# Reading a minibinder interface on an N6-adenine methyltransferase

The target, an N6-adenine methyltransferase from Chlorarachniophyceae, or possibly one domain of it: MEGKESKKRNKFLLRTKEDGDLNQYWYSLNTIDAMVKEVMENAKVCAFLSTPSVYFSLPKKSELRTNSKVFDLDKRFKKDPGFVEYDFNKPDEIPKEIHGKFDYVVIDPPFITEEVLTLYAKAAKLLLQEEGKILISTLVENAAIVKKLYGGMPCKFQPSIPKLVYQYNFYTNYEASALKETNPEIAG

The starting binder, 68 residues long: MRKLTPAEKRLVKSLAEALEENKNDREAQKEIKEEYYNAFARMSGEKNRKKAKKFFQKKFKEYRRENQ

Predicted structure:
Amino acid sequence: MEGKESKKRNKFLLRTKEDGDLNQYWYSLNTIDAMVKEVMENAKVCAFLSTPSVYFSLPKKSELRTNSKVFDLDKRFKKDPGFVEYDFNKPDEIPKEIHGKFDYVVIDPPFITEEVLTLYAKAAKLLLQEEGKILISTLVENAAIVKKLYGGMPCKFQPSIPKLVYQYNFYTNYEASALKETNPEIAG
Amino acid sequence: MRKLTPAEKRLVKSLAEALEENKNDREAQKEIKEEYYNAFARMSGEKNRKKAKKFFQKKFKEYRRENQ
């Protein structure tokens, strides 16, 4: 069988090994595909906070990919024109020329304490225009924190993260489209 | 001594279950432990991985004694 669908693979996942020193845990391919569909359906200019696997999985020639930026400490990505060096401890160092420019933010912090979630919420507030949309993935036990900080509510689609030994939810501050359906990899 | 959060308690219990499922595979047990140590460091926010590992090991030992 020869064709695009029989050869569908993710170049980011094939080429980019998780860096344990940065607490990187990649989503499964099917989870990335669902996230890309959600963002493509709901965003025109997205800030990807510590979510390079999703950013680099956007269709390369799409307007969304061209307009969006990825915020990370991982210098492997520094040559991409959308790369912004981002230390989550220092949200005020985000360049002021891009404040308020995003209609959507995707967030997956490398630490999942309320302190770190608060710092990411600050970064999101700086970056988002009014009525901006948020997709955040974090621990299922963080639901109350996410509601408080982000206005986020859990999605039915739970992320599959093969190497992570605890369970996440996705949370959005709007009614999800692709993520309103169950993840077949998390049948439970 | 700091108490574990509910999520941290669930992680301790999950480690015990994973080790029992792999009780006859020493290499798998070693890998499983390292995954859980890293998961605990990430969950607790402790940036000193050696400190996080020691604390988690202590709590795991306490769990095992209480659930013998």

The site is mostly loops. Binder helix 2 places R42 in a pocket formed by target Y25, D108, P109, P110, Y166 and Y168. On either side, helix 1 meets target E141, and helix 3 meets target G20 and N23.

Every structure and effect described here comes from a computed prediction of the interface, not from measurement. Each round makes substitutions in the best binder so far, the template, and is judged against it.

## The flanking helices and the pocket

Round 1 tries R10S/R49S, and the calculation strongly disfavors it. In the template, R10 forms a salt bridge with target E141, while R49 hydrogen-bonds to target N23 and the G20 backbone. Serine has neither the reach nor the charge of arginine. The model finds no reliable pose, and either substitution could be responsible.

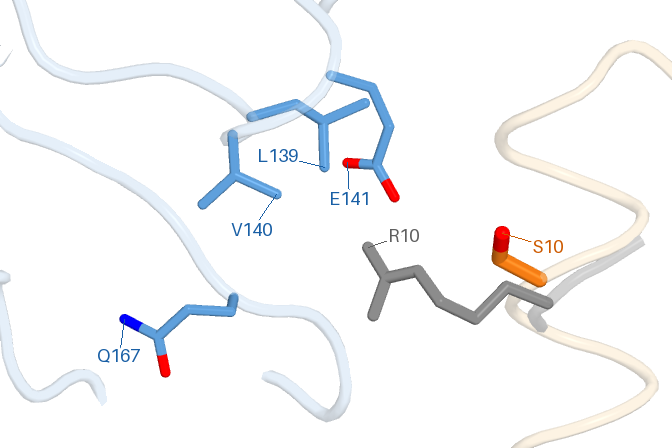
R10S near target L139, V140 and E141, with the old side chain gray, the new one orange and target residues blue. The close-ups each come from a single predicted structure, whose polar contacts are dashed; the text follows the consensus of the predictions, so the two can differ.

In round 2, A7W gives a much poorer predicted binder. A7 in helix 1 rests against target E141, and with tryptophan the docking becomes uncertain. The large indole probably cannot fit where a methyl group sits.

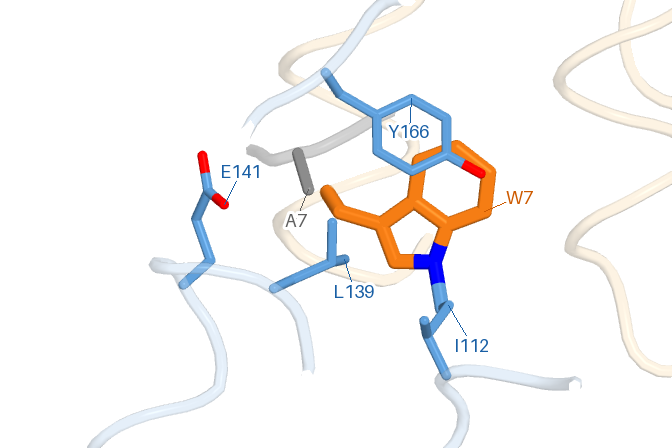
A7W with target I112, L139, E141 and Y166.

Round 3, R10A/R42V, ranks far lower. Alanine cannot keep the E141 salt bridge. Valine cannot reproduce R42's salt bridge to target D108 or its hydrogen bonds to Y166, Y168 and the P109 and P110 backbone. No convincing complex emerges, and the two losses cannot be separated.

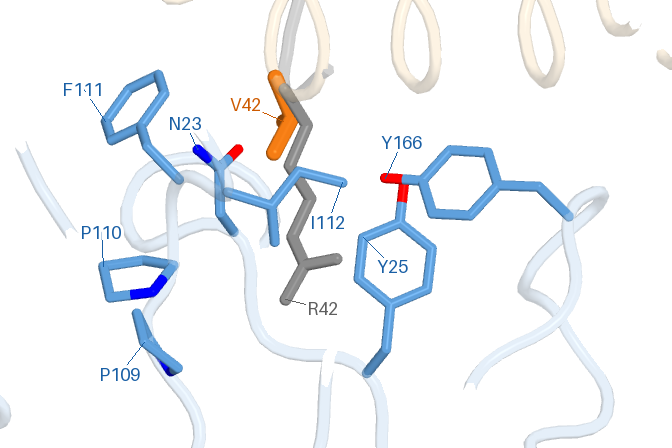
R42V laid onto the template's pose, with target Y25, P109, P110 and Y166.

R42Q, in round 4, is predicted to diminish binding. Glutamine can still donate hydrogen bonds, but it is shorter and neutral, and the binder's placement becomes unreliable. The pocket may need length, positive charge or both.

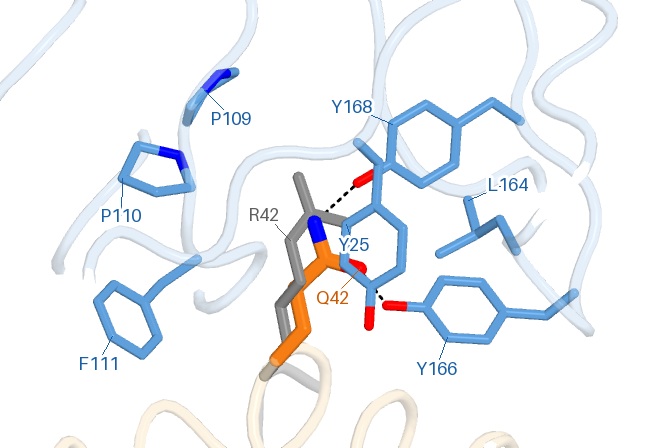
R42Q among target Y25, P109, P110, Y166 and Y168.

The calculation disfavors R49L in round 5. Leucine's side chain cannot hydrogen-bond to target G20 or N23, and no clear pose results. These polar links probably help hold helix 3 in place.

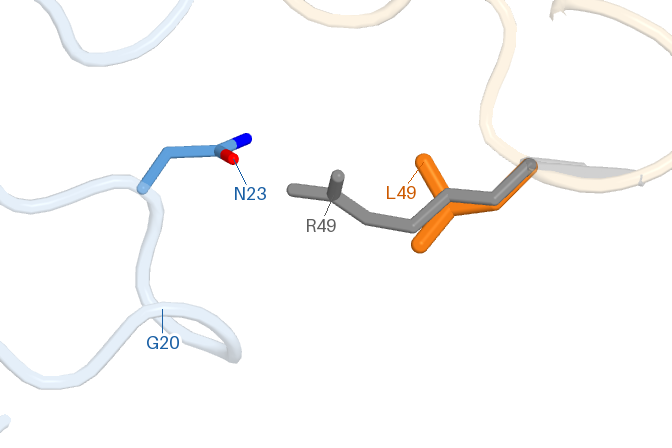
R49L beside target G20 and N23.

Round 6 brings A7Q, a poorer predicted binder, though the drop is smaller than with tryptophan. Glutamine could in principle hydrogen-bond to target E141, yet the model cannot settle on an arrangement. Both results suggest limited room here.

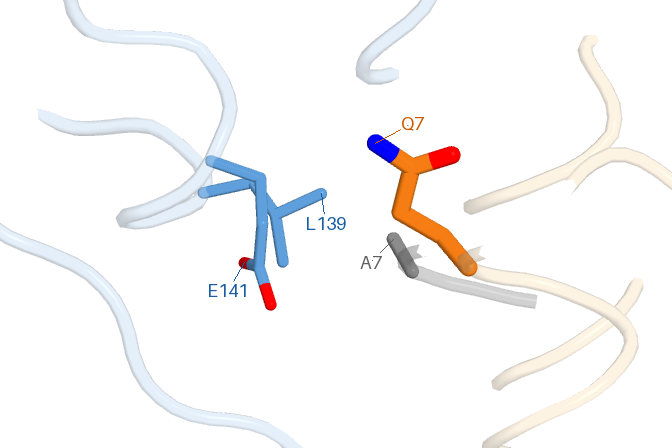
A7Q beside target L139 and E141.

## The connecting loop and the pocket

In round 7, K47L ranks lower. This binder loop residue lies against target F111 as either lysine or leucine, and R42 even gains a hydrogen bond to the target's N23 backbone. The contacts do not explain the decline.

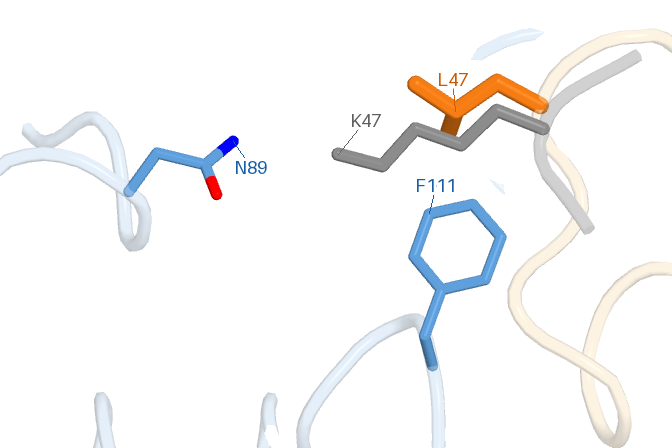
K47L with target N89 and F111.

Round 8 makes R42K, which is predicted to boost binding greatly and becomes the template. Lysine keeps the contact with target Y25 and the hydrogen bonds to Y168 and the P109 and P110 backbone. It gives up the D108 salt bridge, the Y166 hydrogen bond and the packing against P110, and binder M43 loses touch with target I112.

In exchange, the backbone of K42 hydrogen-bonds to that of target I112, and binder A39 and M43 gain backbone hydrogen bonds to Y166. Lysine's compact ammonium group may satisfy the pocket's carbonyls while letting helix 2 seat better than the broad guanidinium does.

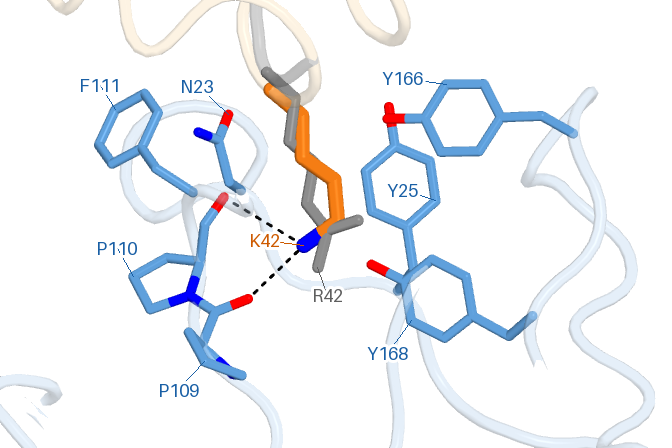
R42K among target Y25, P109, P110, Y166 and Y168.

## Along helix 2 and into helix 3

A39M/M43R, in round 9, is a far poorer predicted binder. Both template residues lie against target Y166, and M43 also touches L139. Added bulk at 39 could crowd the tyrosine, or charge at 43 could disrupt a hydrophobic patch. Without a trustworthy pose, the cause stays open.

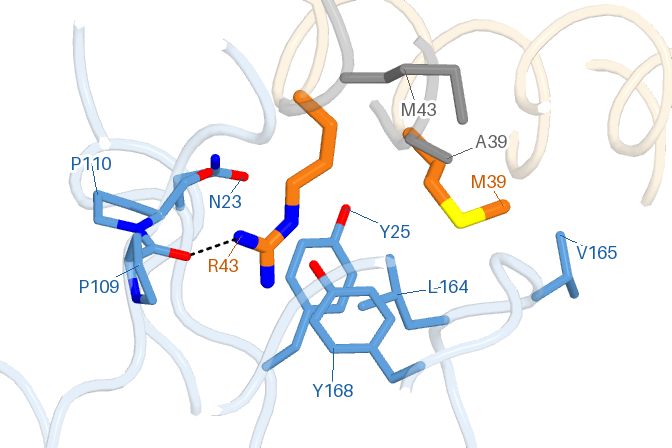
A39M/M43R with target Y25, P110, L164, V165 and Y168.

Round 10 pairs N38L/K42A and is heavily disfavored by the calculation. N38 only grazes target Y25, whereas K42 fills the pocket. The model cannot place this variant securely. Losing the lysine is the likelier cause, though it is not isolated.

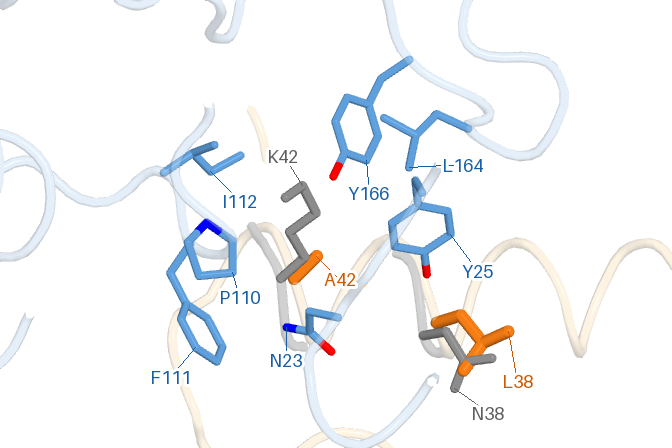
N38L/K42A near target N23, Y25, P110 and Y166.

With R49Y, round 11 ranks much lower. Tyrosine has a hydroxyl, but its rigid, neutral ring seems a poor stand-in for arginine's flexible reach toward target G20 and N23. As with leucine, the docking is uncertain.

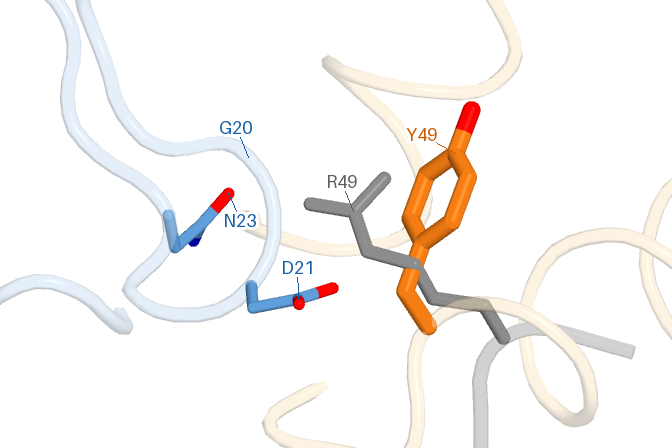
R49Y beside target G20, D21 and N23.

E35L, in round 12, leaves predicted binding essentially unchanged. Glutamate brushes target V165, and leucine brushes V165 and K163. Such glancing contact apparently contributes little in this template, which is retained.

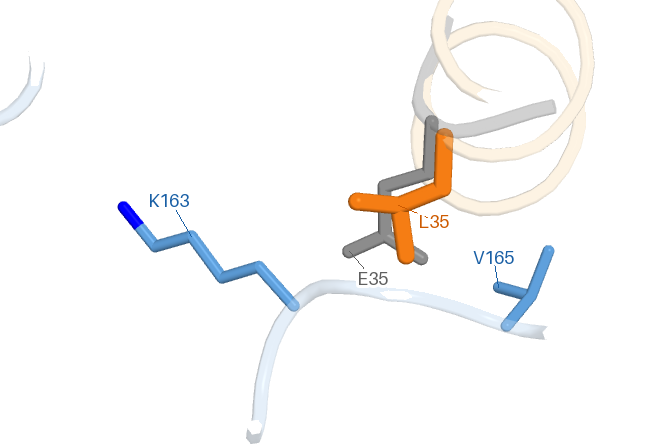
E35L near target K163 and V165.

Round 13, Y36L/K42S, is predicted to diminish binding sharply. Leucine replaces the ring that rests on target V165, and serine is too short to reach the lysine's partners. No dependable pose remains. This fits the other results at 42, although Y36L may contribute.

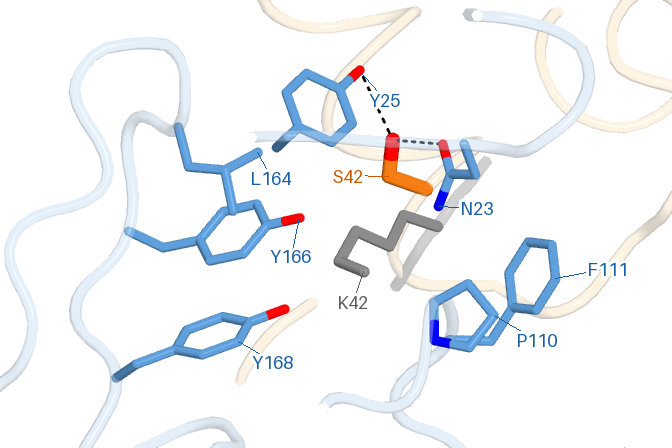
K42S with target Y25, P110, Y166 and Y168.

In round 14, E35Q ranks about level with the template. Glutamine sits more fully against target V165 than glutamate does, but brings no evident benefit and is not carried forward.

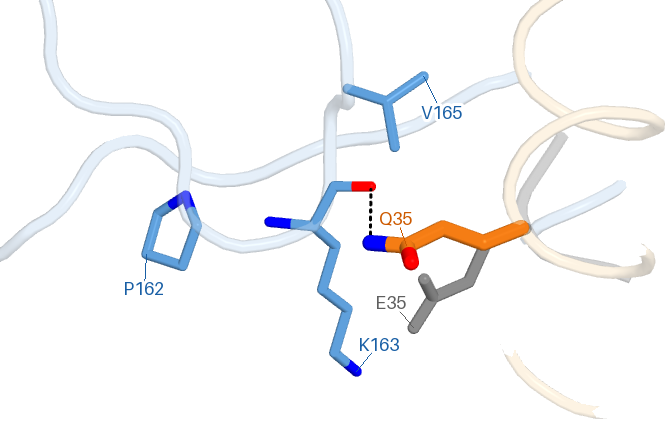
E35Q near target P162, K163 and V165.

## Helix 1, the Y166 face and the rim

The calculation favors R10N/A39G in round 15, and it becomes the template. N10 replaces arginine's packing and salt bridge at target E141 with a hydrogen bond. G39 loses alanine's packing on Y166 but keeps the backbone hydrogen bond. Binder L11 now reaches Y166, and K42 adds contact with target L164. Smaller residues may let the helices settle closer, but neither substitution can be credited alone.

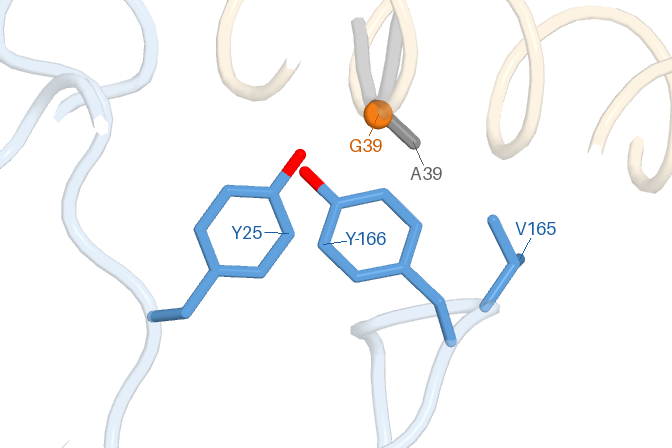
A39G beside target Y25, V165 and Y166.

Round 16 repeats E35L on this template and gives a much poorer predicted binder. Where glutamate skims target V165, leucine now presses against K163 and V165. K42 gains contact with target N23, while M43 loses its backbone hydrogen bond to Y166. Leucine may nudge helix 2 out of its new seating. A substitution that is neutral in one background can thus be costly in another.

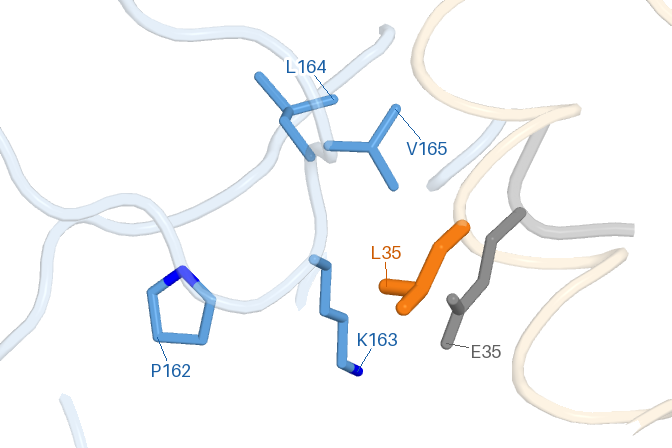
E35L with target P162, K163, L164 and V165.

E8Q/E46Y, in round 17, ranks far lower. E8 has no persistent target contact, and the loop residue E46 only grazes target F111, so the contacts do not account for the loss of a reliable pose. Altered charge or loop shape is a possibility.

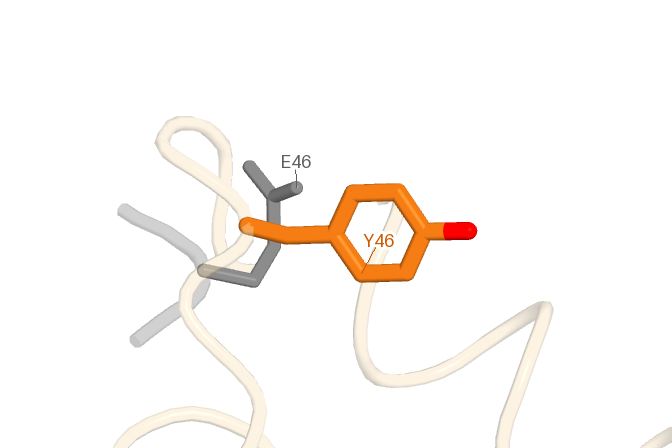
E46Y laid onto the template's pose, with no target residue close enough to draw.

Round 18 tests Y36H, about as good a predicted binder as the template, which stays. Histidine's smaller ring still rests on target V165. K42 gains contact with N23 and M43 loses its backbone hydrogen bond to Y166, just as in round 16, so that shift alone cannot explain the earlier drop.

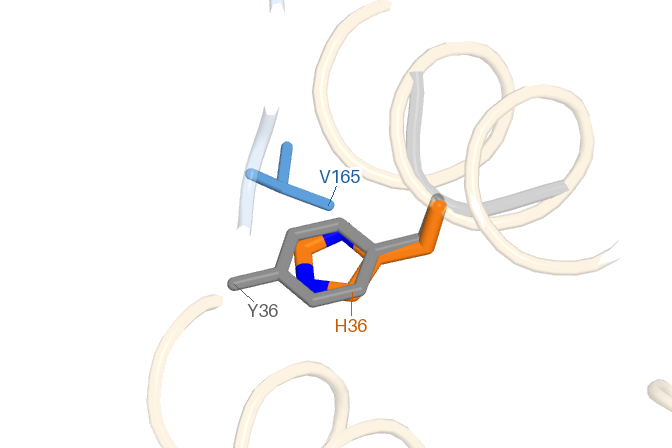
Y36H against target V165.

## What the target wants

The best design is the round 15 template, carrying R10N/A39G/R42K. It ranks far above the start, and its interface is predicted with confidence.

Its sequence: MRKLTPAEKNLVKSLAEALEENKNDREAQKEIKEEYYNGFAKMSGEKNRKKAKKFFQKKFKEYRRENQ

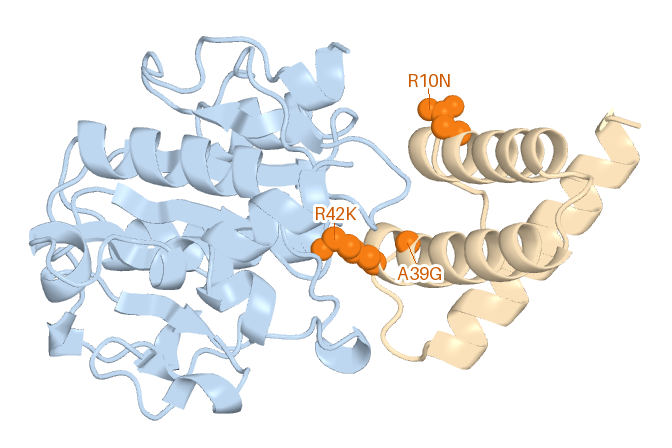
The final complex, with the target pale blue, the binder pale orange and the side chains that differ from the start as orange spheres.

The predictions favor lysine at binder position 42, donating hydrogen bonds to target Y168 and the P109 and P110 backbone. Arginine ranks well below it, and every variant with a shorter, neutral residue there is disfavored.

Around target Y166, the favored arrangement has glycine at 39 and hydrophobic side chains at 11 and 43. Facing E141, it has a small alanine at 7 and a hydrogen-bond donor at 10, with asparagine supported only in combination with G39. On the other flank, the predictions favor arginine at 49 for G20 and N23, and lysine over leucine at 47 against F111. Either tyrosine or histidine at 36 can cover V165.

The calculations argue against bulk at 7, leucine or tyrosine at 49, and the pairs A39M/M43R and E8Q/E46Y. Leucine at 35 is also best avoided once N10 and G39 are in place.